# Single edits to a minibinder against methylmalonyl-CoA epimerase

The binder covers a surface of methylmalonyl-CoA epimerase, from the FCB group of bacteria, where loops and strands form a hydrophobic patch bordered by polar residues and several lysines. The binder is a 90-residue minibinder that meets this surface mainly with its second and third helices.

Target sequence: MIKIEHIGIAVHDLKISKSIFEKLFGTAAYKEEEVVSEGVKTSFFINGPHKIELLQATNANSSIAKFLNKKGEGVHHIAFDVEDIEQEIARLKQEGFIFINETPKKGADNKLVVFLHPKSSNGILIELCQQIK

Starting binder sequence: SRRDRVLRKYEDLLGTIEQVLADAEAGVTDFDAEALSKLVNKLAELVQEAEKIMAEEGETEESKKLLAELEEDVDEIFNIYFSNVIENYQ

Co-folded model of the target and the binder:
């Protein structure tokens, strides 16, 4: 693992939450992306070394919609940047971490992603991500 | 050909994919998590194989269509699987 790549925050309304984070960081979101197949629209913020992703559901079946319904707005996941995602998967499996998916898939922001099951990480959803070249 | 082998593996999964999608649309929530996990992994592996073939042999309209279909299905199945895992954790 190299660093925390971003923190993902589930929100009900991107318009409202973008305004809050623009004031917090003193800068506008630098990118927006919608992944229709996942039912998620994302606004991206960067402030120094820190990245925040605001995550809005675009339909009721998305995992973000289900998170919001059960837990409300808040931190959805922490993502760690990794240099070699296959090597990190193998290492963490040997350490006893449980993966939601062990084969990387494309996620937002041109990343390959895997997720750890929160039961092996204190109830926190952990993402490992690697930049797609 | 290698592309034909990928296509056959994908075709072998289509019945399962369509059943999972139909069940999700019908509001089923008690999926077999191990079966979904295996399906997600098989589809993701087929995406990787298709990408590798295109990188080594060049793109064709047929290979681009196959990759697009695989990517759409892996995304939809993953979303169902991921939601099922998280809901059942709680």
């Amino acid at each position: 693992m190299i660093k925390i790549e971003h923190i993902g925050i589930a929100v009900h309304d991107l318009k409202i939450s973008k305004s809050i984070f623009e004031k917090l960081f003193g800068t506008a979101a630098y990118k927006e992306e919608e992944v229709v197949s996942e039912g998620v629209k994302t606004s991206f913020f960067i402030n120094g070394p820190h990245k925040i992703e605001l995550l809005q559901a675009t339909n009721a079946n998305s995992s973000i919609a289900k998170f919001l319904n059960k837990k409300g707005e808040g931190v959805h996941h922490i993502a760690f940047d990794v240099e070699d995602i296959e090597q990190e998967i193998a290492r963490l499996k040997q350490e006893g971490f449980i993966f939601i998916n062990e084969t990387p898939k494309k996620g937002a922001d041109n990343k390959l992603v895997v997720f750890l099951h929160p039961k092996s990480s204190n109830g926190i959803l952990i993402e490992l991500c690697q930049q797609i070249k | 050909s290698r592309r034909d082998r990928v296509l056959r593996k994908y075709e072998d999964l289509l019945g399962t994919i369509e059943q999972v999608l139909a069940d999700a649309e019908a509001g089923v929530t008690d999926f077999d998590a191990e079966a979904l996990s295996k399906l997600v992994n098989k589809l993701a592996e087929l995406v990787q194989e298709a990408e590798k073939i295109m990188a080594e042999e060049g793109e064709t309209e047929e290979s681009k269509k196959l990759l697009a279909e695989l990517e759409e299905d892996v995304d939809e199945i993953f979303n169902i699987y991921f939601s099922n895992v998280i809901e059942n954790y709680q």

All structures here, and all gains, losses and neutral effects, are computed estimates rather than measurements. Each variant makes one edit to the parent sequence, meaning the best design up to that point, and is compared with it.

## 1. F82→W

Binder F82, on helix 3, rests against target S63, I100, F115 and L125. Tryptophan in its place is predicted to be strongly deleterious, and the edit is dropped. The variant cannot be placed on the target with confidence, so its contacts are unknown. The double ring may be too bulky for this patch.

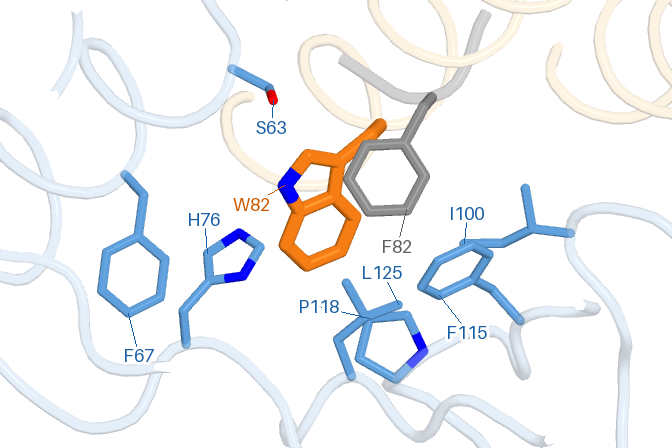
Binder edit F82→W, with the old side chain in gray, the new one in orange, and target S63, F67, H76, I100, F115, P118 and L125 in blue. Dashes in these pictures mark polar contacts in a single prediction; a bond that most other predictions lack is treated as absent in the text.

## 2. F78→H

One turn earlier on helix 3, binder F78 lies against target N101, K105 and F115. The histidine variant ranks lower, so phenylalanine stays. No reliable bound arrangement emerges, but a smaller, more polar ring is plausibly a poorer partner for target F115 and the hydrocarbon stem of K105.

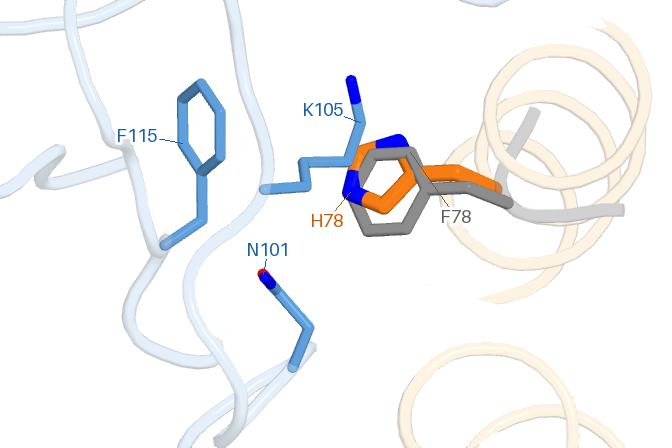
Binder edit F78→H beside target N101, K105 and F115.

## 3. Y81→L

Binder Y81, on helix 3, touches target I100 and hydrogen bonds to its backbone. With leucine the design ranks far higher and becomes the parent sequence.

L81 keeps the contact with target I100 but cannot make the hydrogen bond. On helix 2, binder S37 now bonds to that backbone instead. Binder N41 trades its bond to the target T103 side chain for packing on target E102 and a bond to that residue's backbone. The shorter leucine may leave room for helix 2 to settle against this loop.

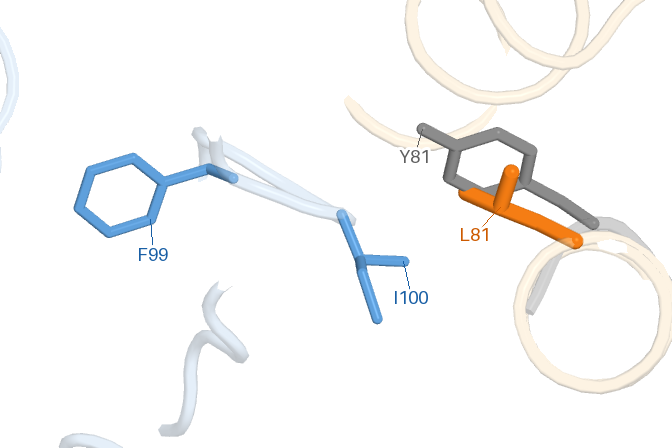
Binder edit Y81→L beside target F99 and I100.

## 4. F78→Y

This edit adds a hydroxyl to binder F78, whose ring contacts target N101, K105 and F115. It is predicted to be deleterious and is not kept.

Y78 still meets target N101 and K105 but loses F115. Binder S37 and N41 shift their hydrogen bonds from the backbone of target I100 and E102 to target N101. Together with the histidine result, this suggests that the site prefers a wholly nonpolar ring.

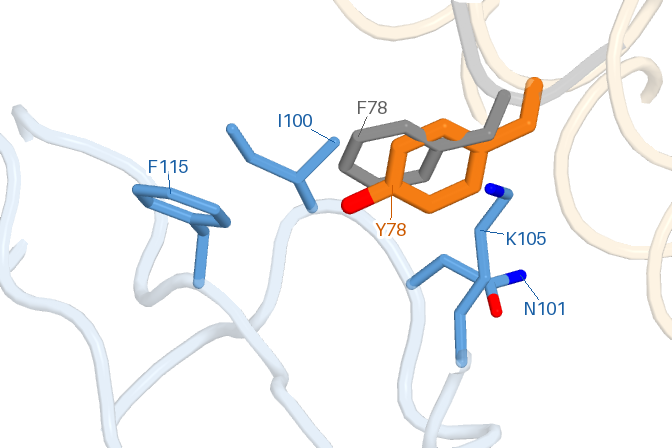
Binder edit F78→Y with target I100, N101, K105 and F115.

## 5. A44→Y

The methyl group of binder A44, on helix 2, sits against target T103. The tyrosine variant ranks far lower and is set aside.

Y44 reaches target K105 as well as T103, and binder N79 gains a hydrogen bond to the backbone of target S37. However, binder N41 stops packing on target T103, binder V74 leaves target K105, and binder E71 loses its salt bridge to target K106. The large ring probably disturbs a close fit.

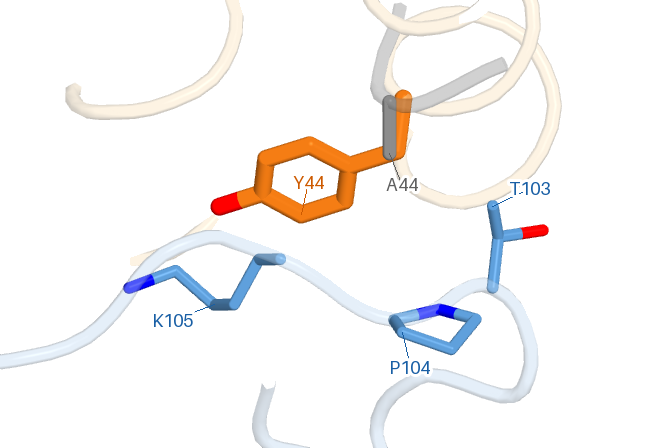
Binder edit A44→Y near target T103, P104 and K105.

## 6. F82→S

In the current parent sequence, binder F82 contacts target S63, H76, I100, F115 and L125. Serine is predicted to be deleterious, and the parent sequence stands.

S82 only grazes target S63. Binder N79 picks up target E38 and binder S83 bonds to the backbone of target S63, but these gains apparently do not make up for uncovering the hydrophobic patch.

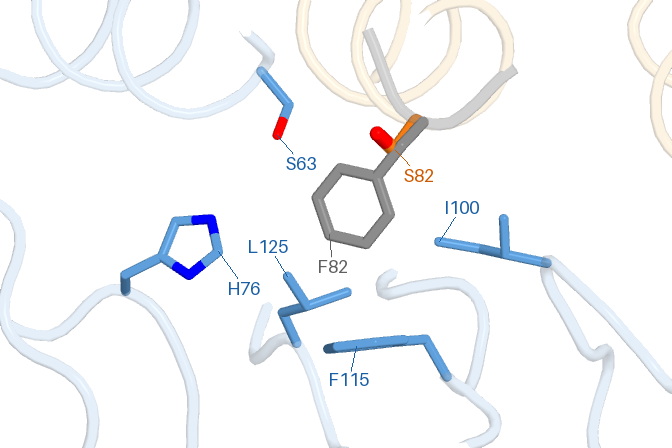
Binder edit F82→S among target S63, H76, I100, F115 and L125.

## 7. S37→L

Binder S37, on helix 2, hydrogen bonds to the backbone of target I100. Leucine here ranks far lower, so serine is retained.

L37 lies against target N101 and E102 without that bond. Binder E45 loses touch with target T103, while binder E71 adds packing on target K106. The likely problem is a bulky nonpolar group where a small hydroxyl could pair with the target backbone.

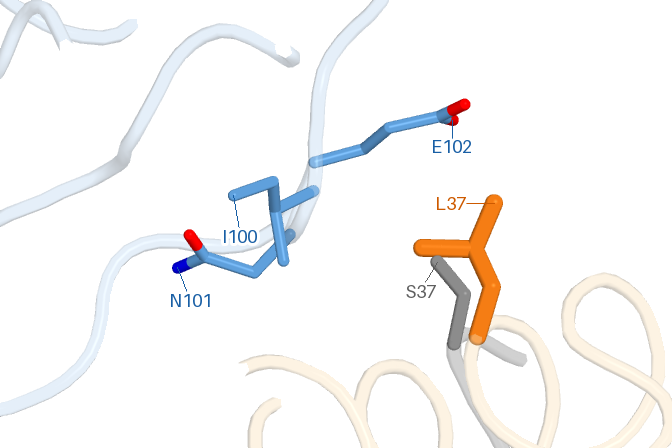
Binder edit S37→L beside target I100, N101 and E102.

## 8. N41→D

Binder N41, on helix 2, packs against target E102 and T103 and hydrogen bonds to their backbone. Aspartate is predicted to be neutral, and the parent sequence keeps asparagine.

D41 makes the same contacts, and binder E71 gains packing on target K106. The new negative charge lies close to target E102, but the similar shape and preserved backbone bonds seem to matter more.

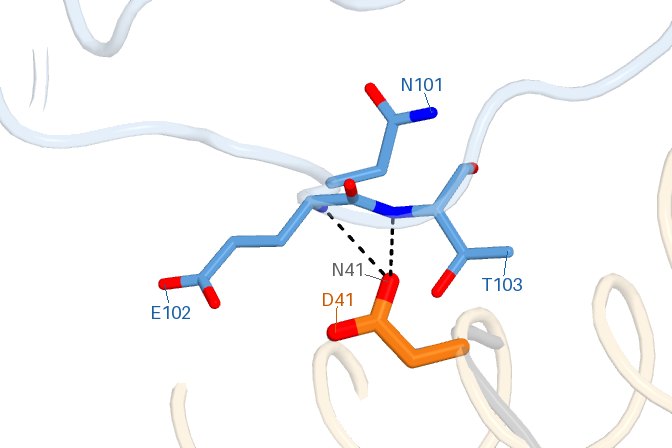
Binder edit N41→D with target N101, E102 and T103.

## 9. A44→H

Histidine replaces binder A44, which touches target T103. The predicted effect is strongly deleterious, and alanine stays.

H44 still touches target T103, but binder N41 loses its bonds to the backbone of target E102 and T103, along with its packing on E102. Binder S37 and V40 gain contacts with target N101. As with tyrosine, a ring here appears to push helix 2 out of position.

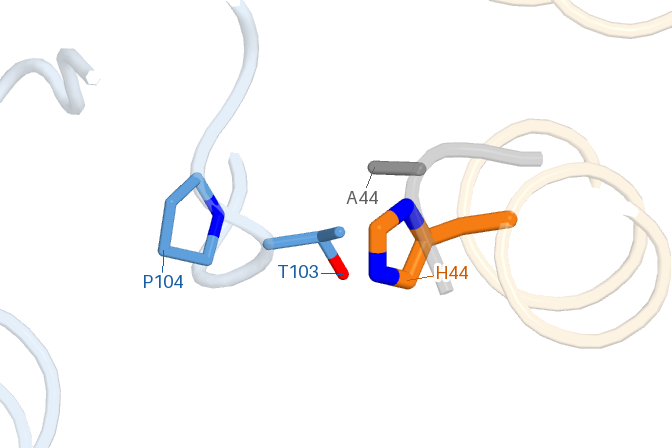
Binder edit A44→H near target T103 and P104.

## 10. A33→E

Binder A33, on helix 2, has no lasting contact with the target. Glutamate is predicted to be beneficial and is carried forward alongside L81.

E33 hydrogen bonds to target H117, and the backbone of binder I86 gains a bond to target K70. The longer side chain probably helps by reaching a polar partner that is beyond the range of alanine.

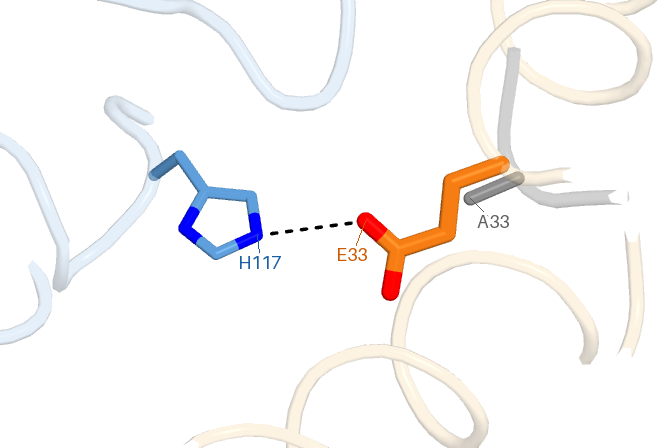
Binder edit A33→E with target H117.

## 11. L81→Y

Binder L81 rests on target I100, and this edit restores the starting tyrosine with E33 now present. The variant ranks far lower, so leucine remains. Its placement on the target is too uncertain for contacts to be read. The result agrees with variant 3 and suggests that tyrosine fits poorly here with either alanine or glutamate at binder position 33.

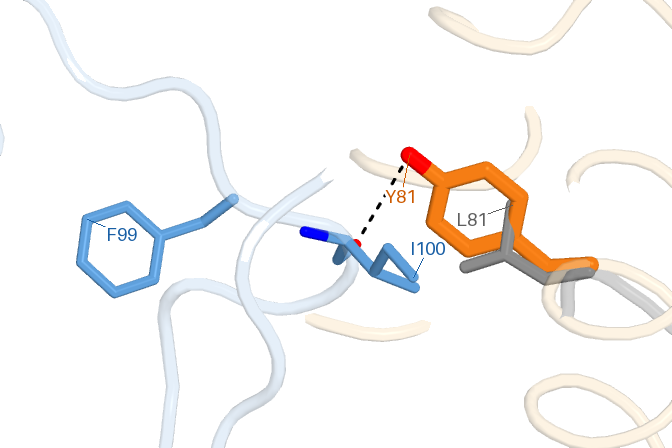
Binder edit L81→Y beside target F99 and I100.

## 12. F82→M

Methionine replaces binder F82 amid target S63, H76, I100, F115 and L125. This variant ranks higher and becomes the parent sequence.

M82 keeps all of those contacts except target H76, and binder N79 gains packing on target S62. A flexible nonpolar chain may follow the patch better than a rigid ring does, covering more than serine without the bulk of tryptophan.

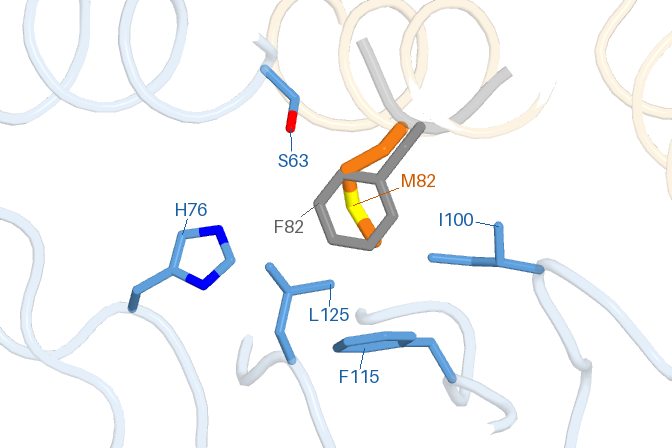
Binder edit F82→M among target S63, H76, I100, F115 and L125.

## 13. E76→K

Binder E76, on helix 3, leans on target S37. Reversing its charge with lysine leaves the ranking about the same, and the edit is not adopted. K76 makes only glancing contact with target S37, which suggests that neither this contact nor the sign of the charge contributes much.

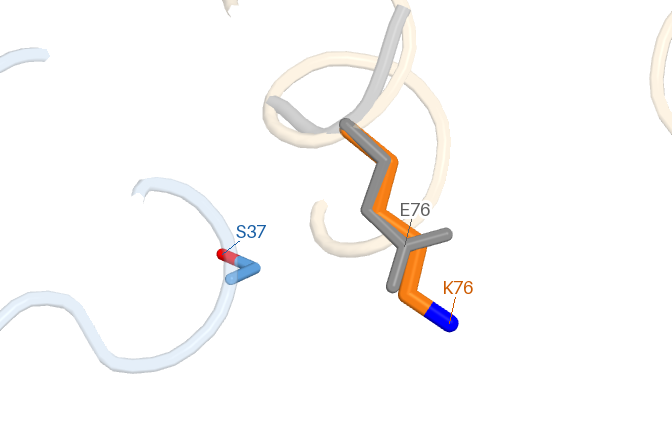
Binder edit E76→K next to target S37.

## 14. Y89→W

Binder Y89, in the loop after helix 3, lies across target H117, P118 and K119. Tryptophan is predicted to be neutral, so tyrosine stays. W89 keeps target P118 but exchanges the others for target F67 and K71. The alternative placements may bury comparable surface at this edge of the site.

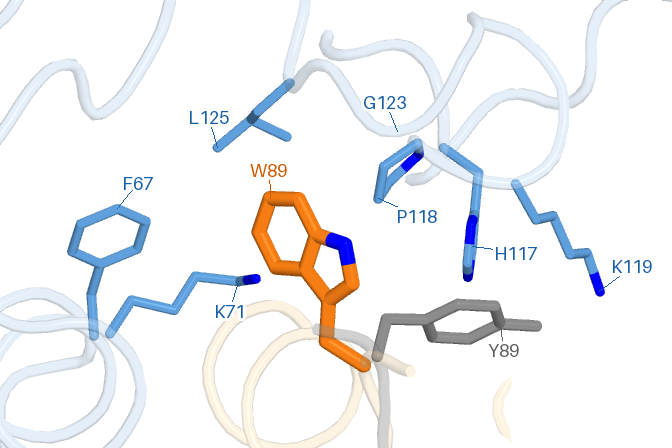
Binder edit Y89→W with target F67, K71, H117, P118 and K119.

## 15. N41→D

The edit of variant 8 recurs in a parent sequence that now carries E33 and M82. Binder N41 still touches target E102 and T103 and bonds to their backbone. The variant ranks about level with the parent sequence, which is unchanged. D41 again preserves these contacts, apparently at little net cost from the like charge of target E102.

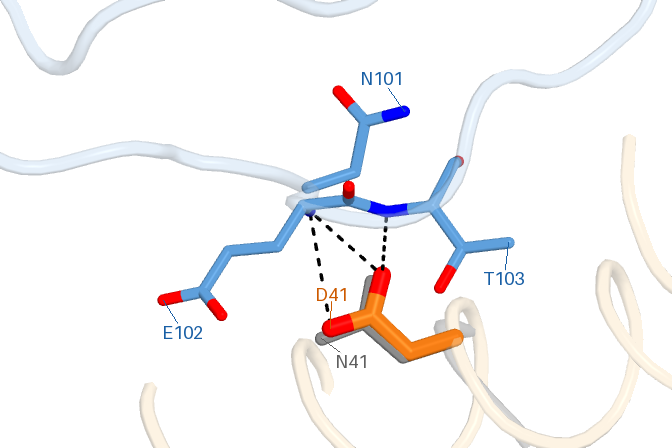
Binder edit N41→D beside target N101, E102 and T103.

## 16. S37→W

Tryptophan replaces binder S37, the hydrogen bond partner of the target I100 backbone. It is predicted to be strongly deleterious and is discarded.

W37 bonds to the backbone of target F99 instead and lies against target I100 and E102, while binder Y89 loses target H117. As with leucine, added packing does not seem to replace the close fit of serine.

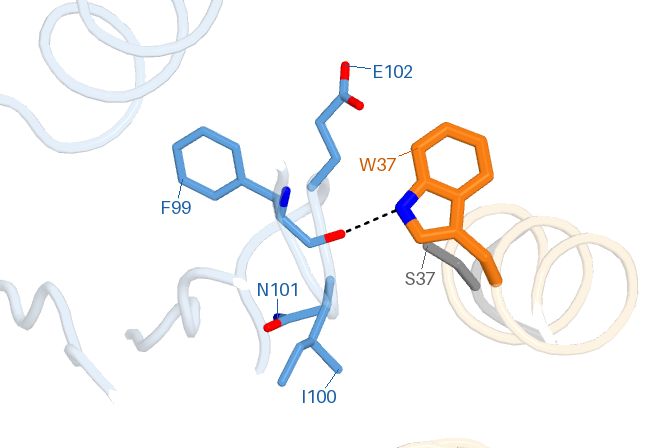
Binder edit S37→W with target F99, I100, N101 and E102.

## The highest-ranked design

Variant 12 is the best of the series. It carries A33→E, Y81→L and F82→M, ranks far higher than the starting design, and has a confidently predicted interface.

Final binder sequence: SRRDRVLRKYEDLLGTIEQVLADAEAGVTDFDEEALSKLVNKLAELVQEAEKIMAEEGETEESKKLLAELEEDVDEIFNILMSNVIENYQ

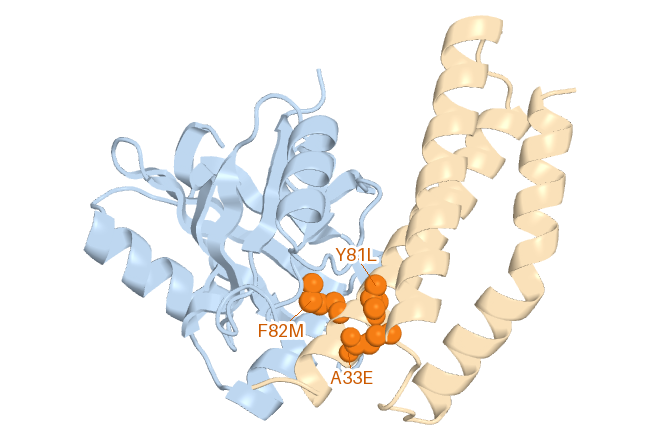
The whole final complex, with the target in pale blue, the binder in pale orange, and the changed binder side chains E33, L81 and M82 as orange spheres.

## What this target wants from a binder

The predictions favor a nonpolar face on binder helix 3 over target I100, F115 and L125. Binder position 78 does best with phenylalanine, ahead of the more polar histidine and tyrosine. Position 81 strongly favors leucine over tyrosine. At position 82, methionine ranks above phenylalanine, while serine appears too small and polar and tryptophan too large.

Along binder helix 2, they favor compact residues that can lie close to the target loop from I100 to T103. Binder S37 hydrogen bonds to that loop's backbone, as does either asparagine or aspartate at position 41, and binder A44 fits against target T103. Earlier in the helix, a glutamate at binder position 33 is favored over alanine and reaches target H117.

The edges look more tolerant, accepting either charge at binder position 76 and either tyrosine or tryptophan at position 89. Modelled salt bridges join binder E51 and E71 to target K106, and binder D75 to target K105, though no variant tests them directly.

Above all, the predictions favor avoiding bulky side chains at binder positions 37 and 44, tyrosine at 81 and tryptophan at 82. At 37 and 44, larger residues rank far lower even when they touch more of the target.